# Fitting a minibinder to a bacterial tyrosine kinase

Our target was a CpsD/CapB family tyrosine-protein kinase from a Chloroflexota bacterium: MHQVQSVPWHEVIGINGQFGLPTQVLDACRSTSLRIGGPRLTTVGVTSAIRGEGRSMVAQALALIQANDYRRRVVLLELDLENPALAEQLRLAARPGLAELAQGSSAMSEVLQPFGPRLAAITAGASLPAAGAGILEQLRGGVLRAVQQEADVVVMDLPPLITSPYGRQAAQMAEQLVMVIRAGITPLPRVKEAIDSVSPAPAILLNGVHSSLPRWMQTLLSV

We started from this 63-residue minibinder: MIKIETTEYIDKDNDKIKVLKIEEDGEKYTVIELFNKKGIFVVMIMPDATDAEIKRILGDDIR

In silico complex, binder last:
Amino acid sequence: MHQVQSVPWHEVIGINGQFGLPTQVLDACRSTSLRIGGPRLTTVGVTSAIRGEGRSMVAQALALIQANDYRRRVVLLELDLENPALAEQLRLAARPGLAELAQGSSAMSEVLQPFGPRLAAITAGASLPAAGAGILEQLRGGVLRAVQQEADVVVMDLPPLITSPYGRQAAQMAEQLVMVIRAGITPLPRVKEAIDSVSPAPAILLNGVHSSLPRWMQTLLSV
Amino acid sequence: MIKIETTEYIDKDNDKIKVLKIEEDGEKYTVIELFNKKGIFVVMIMPDATDAEIKRILGDDIR
């Protein structure tokens, strides 16, 4: 009895839905990764103003780019404690995860779940609504540093900034922020409120933009 | 050739919003830029948006 225990990262991306990210999302994330530090990036938070903007998809894409394009060890950390999705999307165990790590009931080796070459995830774990503040305090108090020791870059899948009670506090832990906006859908007042609520200014990633924008427009918009 | 038509709005916080209607070779785009104390942000790109679609995105508190 035997099993093939590894899959090359490019086959994972092209083969099933958890890694079958749209090419236009990957290209946008490659451009964004360069703007926010490229191979020097150490911690990036992916957030949005409201739910449904594509945060988890963008966080996964950024993680894959850091692992594949820059050959860095990446931990994808789920901080959307109210609506966790990474376990299902990546076909990982939902528990133990960040909640258990922060509470001290699970060791780092128990919460790190590899899901590709140089890629591991920590799910939100089993958190209760009231536990979120305590989990964030433990992250600030040392748990985030412990996670950072496991990787060259930590990609944080953050809760939304406006509609989650934890969004702004969680965003403060990231060195760089990426704010995902669904093009043509998200109302500008929500986007403005979210940009105003964080420091430093986030990098904007527009989700749903046609990837064939003319080069002159891409150049104009990057300035 | 590229044609750009710009409309500027001021929101309730006195931040400027620019709506750029851009046309090149028959392809039309609407781009929205937000100006605030943190800088200039491209916050929307959509194809050939109607005035109603733009108004929905901008919200009610603009002048």
């Amino acid at each position: 009895m035997h099993q093939v225990q590894s899959v090359p990262w490019h086959e994972v991306i092209g083969i099933n839905g958890q890694f079958g990210l749209p090419t236009q999302v990957l290209d946008a994330c490659r451009s964004t990764s360069l703007r926010i530090g490229g191979p020097r990036l150490t911690t990036v938070g992916v957030t949005s103003a409201i739910r449904g903007e594509g945060r988890s998809m963008v966080a996964q894409a950024l993680a894959l780019i850091q692992a594949n394009d820059y050959r860095r060890r990446v931990v994808l950390l789920e901080l959307d404690l109210e609506n966790p999705a990474l376990a299902e999307q990546l076909r990982l165990a939902a528990r133990p995860g960040l909640a258990e790590l922060a509470q001290g009931s699970s060791a780092m080796s128990e919460v790190l779940q590899p899901f590709g070459p140089r890629l591991a995830a920590i799910t939100a774990g089993a958190s209760l609504p009231a536990a979120g503040a305590g989990i964030l305090e433990q992250l600030r108090g040392g748990v985030l540093r412990a996670v950072q020791q496991e990787a060259d870059v930590v990609v944080m899948d953050l809760p939304p900034l406006i509609t989650s009670p934890y969004g702004r506090q969680a965003a403060q832990m990231a060195e760089q922020l990426v704010m995902v906006i669904r093009a043509g859908i998200t109302p500008l007042p929500r986007v403005k409120e979210a940009i105003d609520s964080v420091s430093p200014a986030p990098a904007i990633l527009l989700n749903g933009v046609h990837s064939s924008l003319p080069r002159w427009m891409q150049t104009l918009l990057s300035v | 050739m590229i044609k750009i038509e710009t409309t500027e709005y001021i929101d309730k916080d006195n931040d400027k919003i620019k709506v750029l209607k851009i046309e090149e070779d028959g392809e039309k785009y609407t781009v929205i830029e937000l100006f605030n104390k943190k800088g200039i942000f491209v916050v929307m790109i959509m194809p050939d948006a109607t005035d109603a679609e733009i108004k929905r995105i901008l919200g009610d508190d603009i002048r």

The site took in a target helix bearing L188, K192, I195 and D196, strand residues I181 and I204, the loop around G184, and a helical stretch bearing W216, M217, L220 and L221. As you follow along, residues numbered up to 63 are the binder's, and higher numbers are the target's.

Every structure and verdict here came from computation, with no affinity ever measured. Each design was built on the best so far, the incumbent, and compared with it.

## The sheet and its helical neighbours

We began with E24K and V42L, which produced far weaker predicted binding. E24 had packed against and hydrogen-bonded to W216, while V42 only grazed I204, L206 and L221. The variant could not be placed with confidence, so we could not tell whether reversed charge or added bulk was responsible.

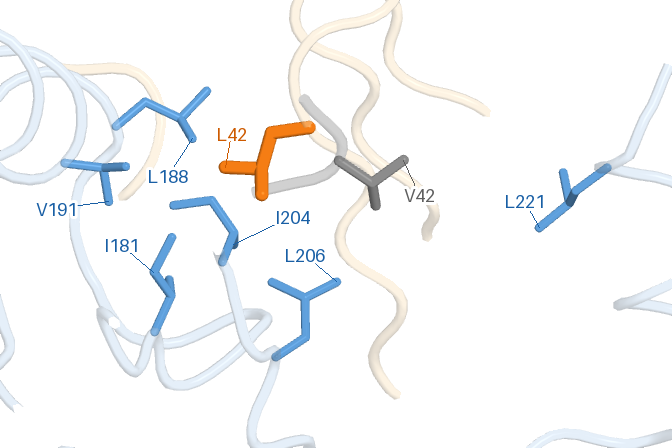
V42L near target I204, L206 and L221, with the old side chain gray, the new one orange and target residues blue. Each close-up shows one of several predicted models, with close polar atoms joined by dashes; a bond that most other predictions lack is treated as absent in the text.

N36H, on strand 3, gave a predicted gain in affinity. Histidine kept asparagine's hydrogen bond to D196 and also leaned against K192, so the ring probably added packing without sacrificing the polar contact. This design became the incumbent.

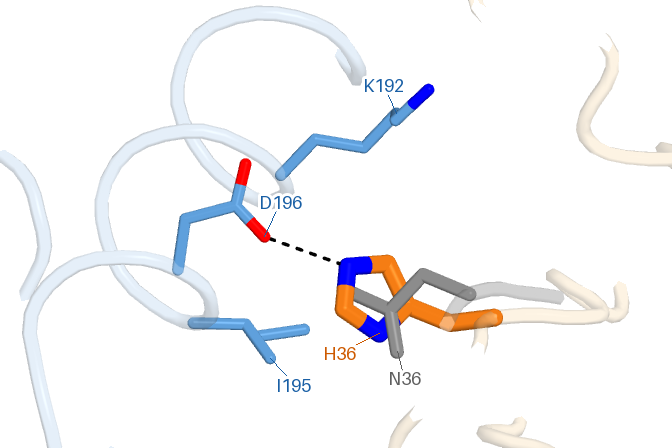
N36H beside target K192, I195 and D196.

I4M with E24D made an about equivalent binder in the model. Methionine gave up a faint touch on L220, while aspartate still packed against W216 and added a hydrogen bond to it. The changes may have been minor or may have cancelled, and neither was kept.

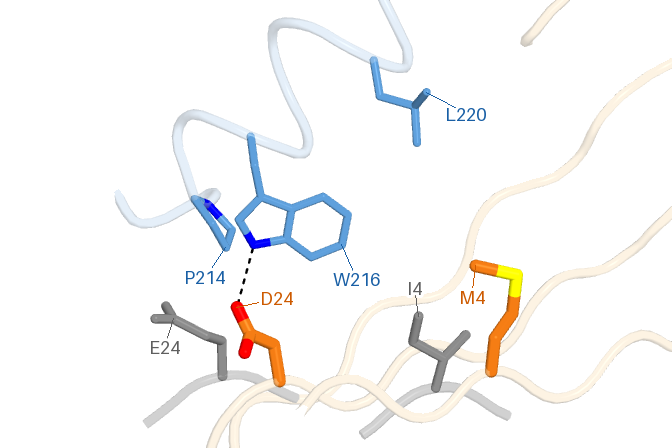
E24D and I4M with target P214, W216 and L220.

The V31I and F41W variant was predicted to perform worse than the incumbent. I31 reached M217 as well as L221. W41 retained phenylalanine's contacts with I195, A201 and I204 and hydrogen-bonded to the P202 backbone. Those extra contacts did not explain the loss.

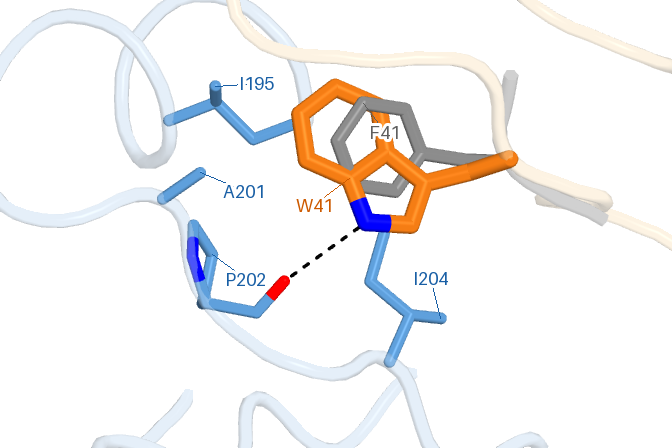
F41W among target I195, A201, P202 and I204.

Y29W came out as strongly affinity-reducing in the prediction. Tyrosine had rested on M217, and with tryptophan no reliable complex emerged. Perhaps the larger ring did not fit there.

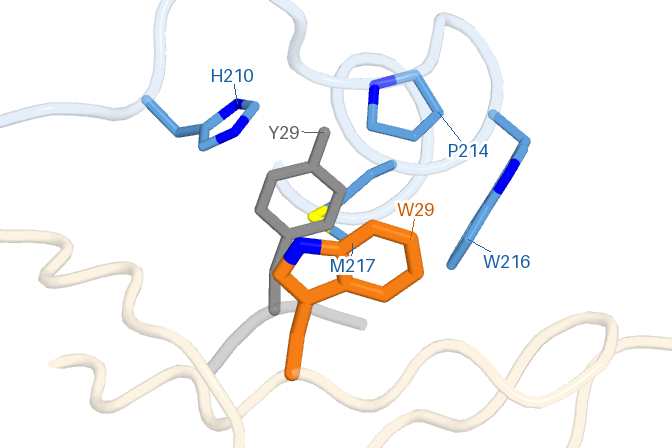
Y29W near target P214, W216 and M217.

V31F together with L34Q produced weaker predicted binding. Phenylalanine traded L221 for M217 and L220, and glutamine merely brushed L188 and K192, where leucine had packed against K192. Lysine's long hydrocarbon stem can suit a nonpolar neighbour, though either mutation could have been the cause.

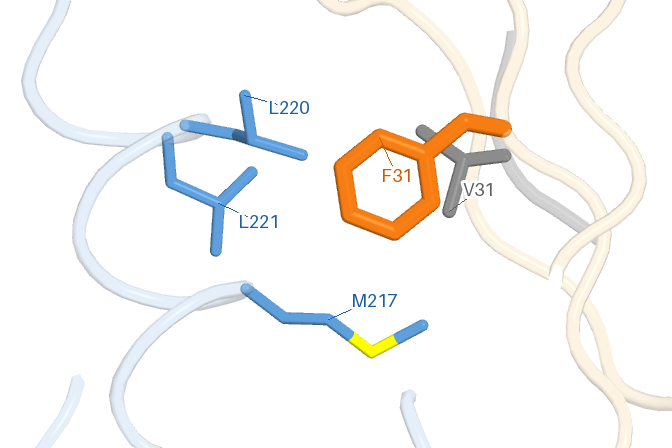
V31F facing target M217, L220 and L221.

## Strand 4 and the surrounding loops

M46N brought a large predicted loss of affinity. Methionine had lain against G184, whereas the shorter, polar asparagine found no lasting partner, and contacts along strand 4 rearranged. Glycine leaves its backbone exposed, and a long nonpolar side chain may have been needed to cover it.

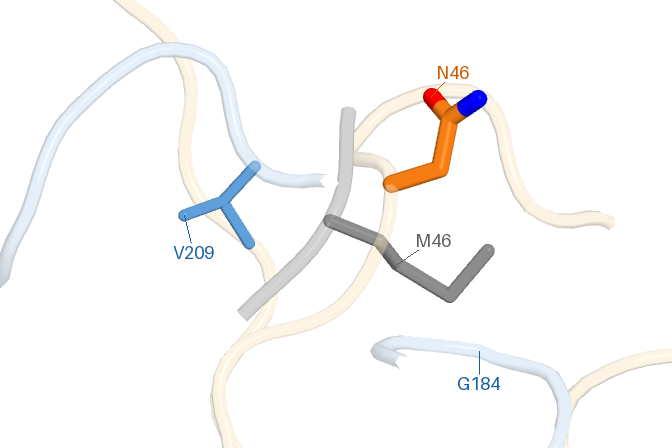
M46N near target G184 and V209.

K38N made a much poorer binder by prediction. From its loop, lysine had hydrogen-bonded to the backbone of I195, D196 and V198, while asparagine only skimmed A201. Carbonyls at a helix end welcome a positive amine, and asparagine probably lacked both the reach and the charge.

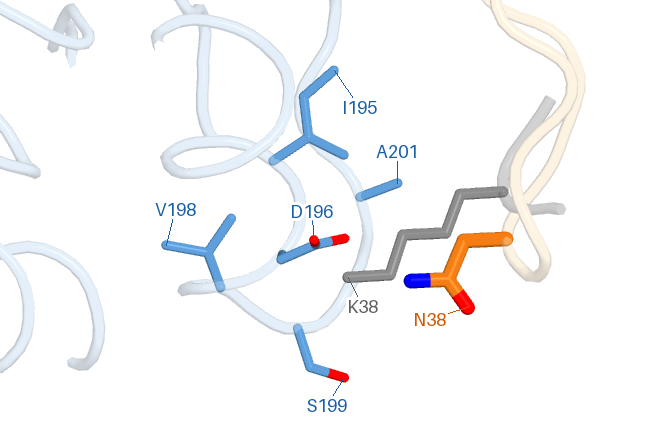
K38N beside target I195, D196, V198 and A201.

The G59R variant, altered in a loop beyond the binder's helix, fared worse than the incumbent in the model. Glycine had been in slight contact with P189, and arginine did little more than graze P187 too. The contacts offered no clear reason, although glycine's flexibility may have mattered.

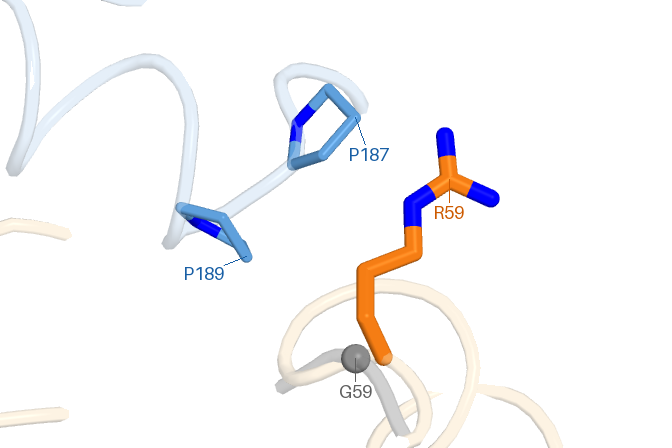
G59R near target P187 and P189.

F41R was predicted to reduce affinity. Arginine left phenylalanine's patch of I195, A201 and I204 and hydrogen-bonded to the L221 backbone instead, while I40 took up contact with I195 and A201. That nonpolar patch apparently made a poor home for a charge.

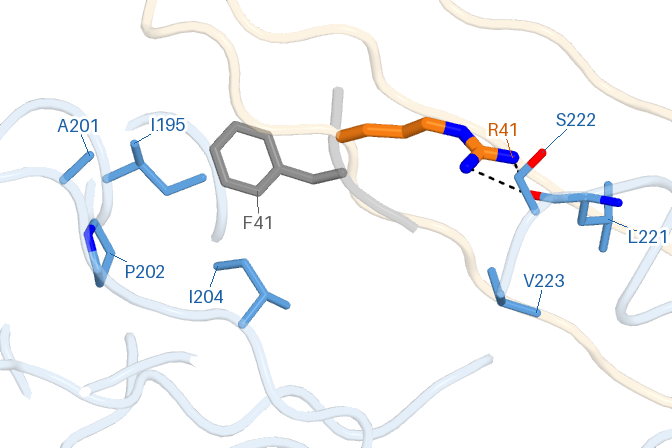
F41R with target I195, A201, I204 and L221.

What E33D and I40E produced together was far weaker predicted binding. E33 had lightly touched L221 and V223, and I40 had packed against V223. With one acid shortened and a nonpolar residue turned acidic, no dependable arrangement appeared, and this design could not separate the two effects.

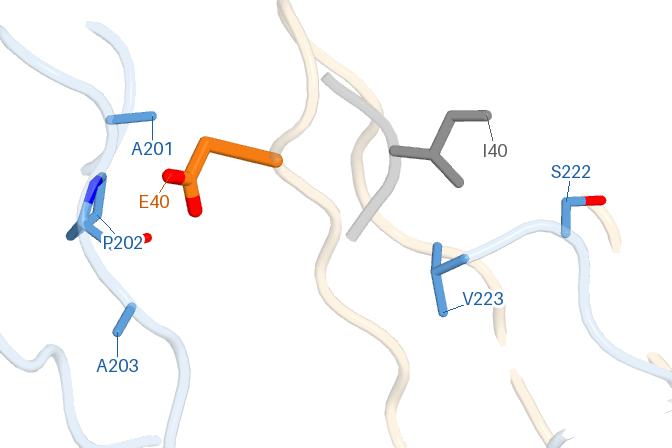
I40E, laid onto the earlier design's pose, near target A201, P202 and V223.

E33D on its own also gave a large predicted loss, again without a trustworthy complex. Removing a single methylene was therefore enough, leaving the effect of I40E unknown. Glutamate's marginal contacts with L221 and V223 did not account for such sensitivity.

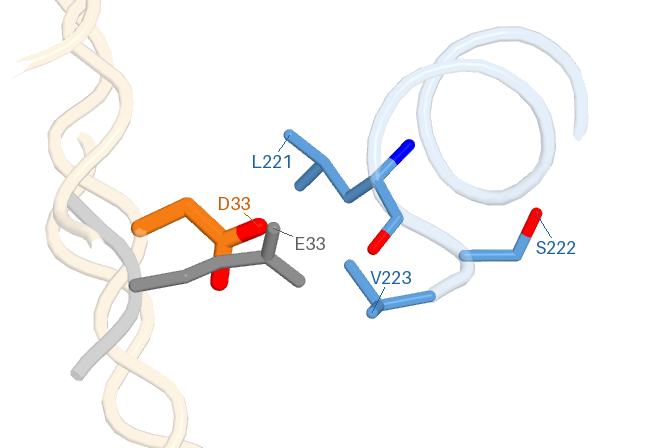
E33D near target L221, S222 and V223.

M44Y improved the binder's predicted affinity relative to the incumbent. Methionine had covered A183 and G184. Tyrosine kept both, extended to I181, T186 and L188, and hydrogen-bonded to the T186 backbone. Its broad ring plausibly filled this corner more completely.

Elsewhere, I40 gained contact with I195 as F41 lost I195 and A201. K37 formed a salt bridge with D196, while K38 lost its bond to that residue's backbone. This design became the incumbent, carrying N36H and M44Y.

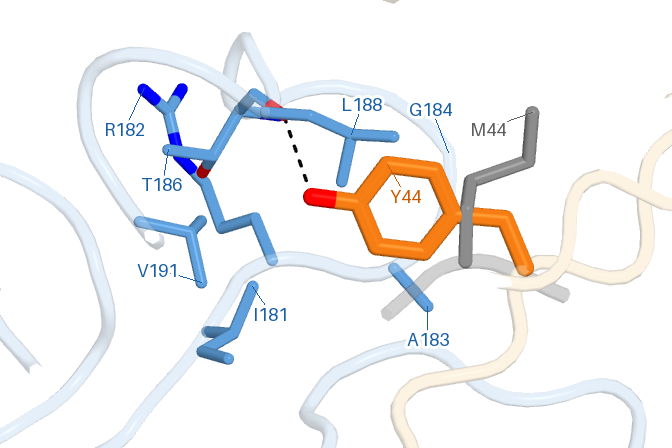
M44Y among target I181, A183, G184, T186 and L188.

## The interface from L221 to the G184 loop

The E33F variant was predicted to perform far worse than the incumbent. Phenylalanine, like glutamate, scarcely reached L221, but the contacts of L34 with L188, H36 with I195 and K37 with D196 disappeared. Since aspartate had also fared badly, glutamate's particular length and charge may have helped hold the binder in position.

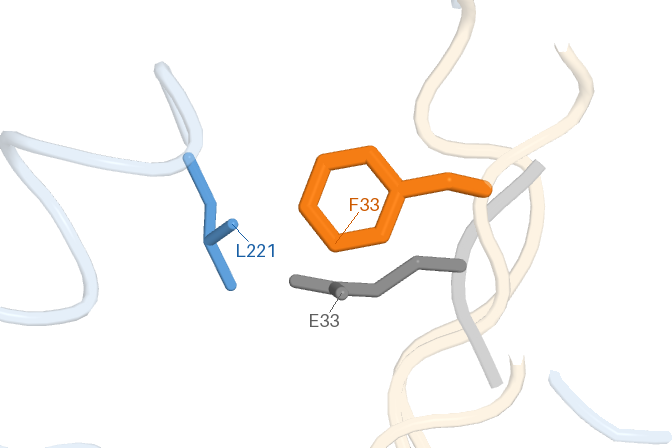
E33F beside target L221.

E24N with P47K registered as affinity-enhancing in the model. Asparagine stayed against W216 but lost glutamate's hydrogen bond, and E27 now bonded to W216 instead. Lysine dropped proline's contact with H210, while I22 gained L220 and I40 gained P202. The benefit may have come from this resettling, but neither mutation could claim it alone. Both joined the incumbent.

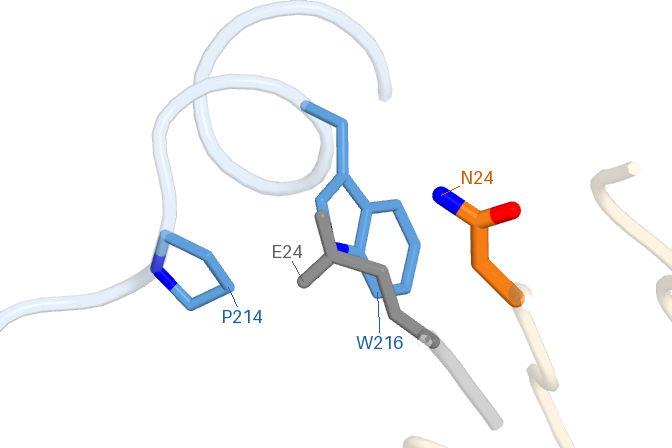
E24N beside target P214 and W216.

Y44R produced much weaker predicted binding. Arginine preserved contact with A183 and T186, including the backbone hydrogen bond, but lost I181, G184 and L188. Set beside methionine and tyrosine, it suggested that this corner rewarded broad, uncharged packing and that the hydrogen bond was insufficient.

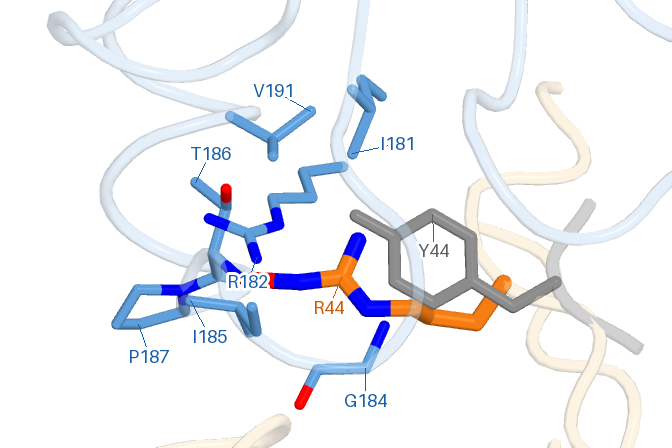
Y44R near target I181, G184 and T186.

E53D, in the binder's helix, left predicted affinity about level. Neither acid made sustained contact with the target, which probably explained the tolerance. I57 picked up I185, but the mutation was not retained.

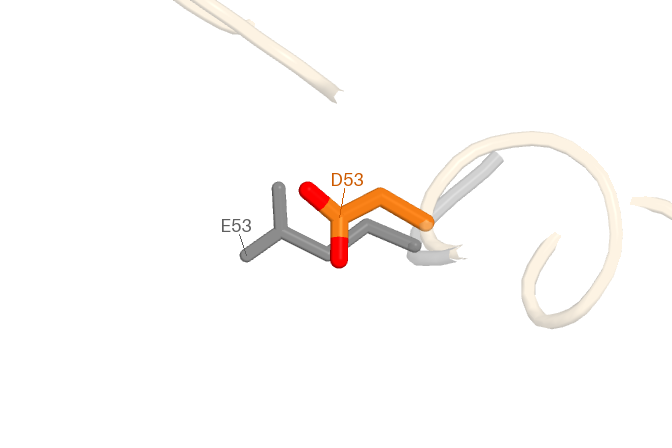
E53D, with no target residue close enough to be drawn.

N24K with I40T made a poorer binder than the incumbent in the prediction, and the binder shifted on the target. K24 still lay against W216, but E27's hydrogen bond there was lost. Threonine abandoned isoleucine's contacts with I195, A201, P202 and I204 for V223. Losing that nonpolar cover was a plausible cause, although lysine at 24 had now appeared in two losing pairs.

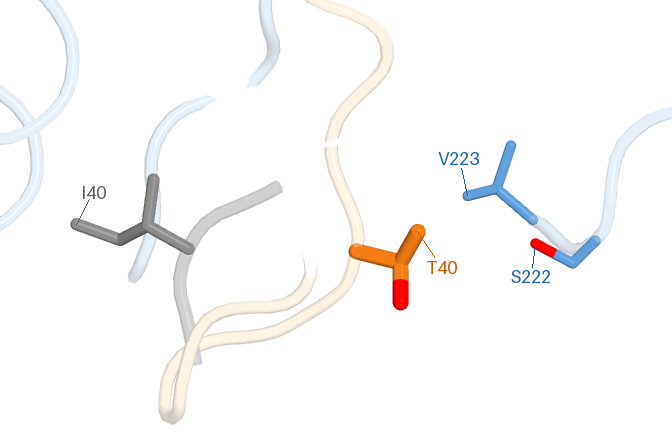
I40T near target S222 and V223, with the old binder laid onto the new pose.

## What this target wants

The best design overall carried E24N, N36H, M44Y and P47K. It was predicted to bind far better than the start, with a confidently modelled interface.

Its sequence was: MIKIETTEYIDKDNDKIKVLKIENDGEKYTVIELFHKKGIFVVYIMKDATDAEIKRILGDDIR

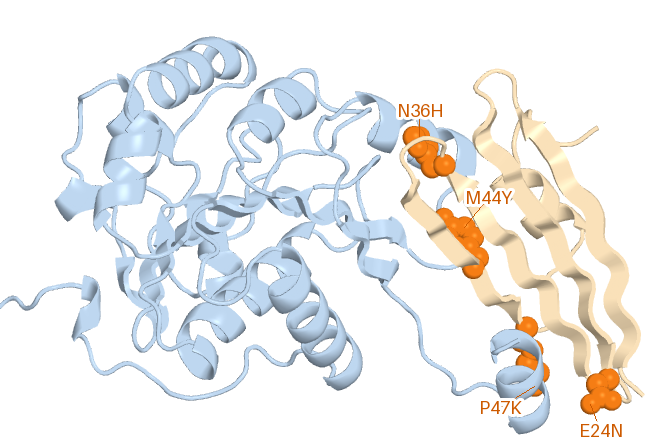
The whole final complex, with the target pale blue, the binder pale orange and side chains that differ from the start as orange spheres.

So what should you take away? The predictions favored nonpolar cover from strand 4: tyrosine at 44 across I181, L188 and the intervening loop, methionine at 46 over G184, and isoleucine at 40 against I195, A201 and I204. Around K192 and D196, they favored histidine at 36 for packing and hydrogen bonding, with a long, positive lysine at 38 reaching the target backbone.

At W216 and M217, the favored arrangement combined I22 and Y29 with a hydrogen bond from E27. Asparagine at 24 had support only in partnership with K47.

The predictions argued against arginine at 41, 44 or 59, asparagine at 38 or 46, and tryptophan at 29. Larger residues at 31, lysine at 24 and polar residues at 40 remained suspect, having been tried only in pairs. The models also favored keeping E33, whose replacements were costly even though it hardly touched the target.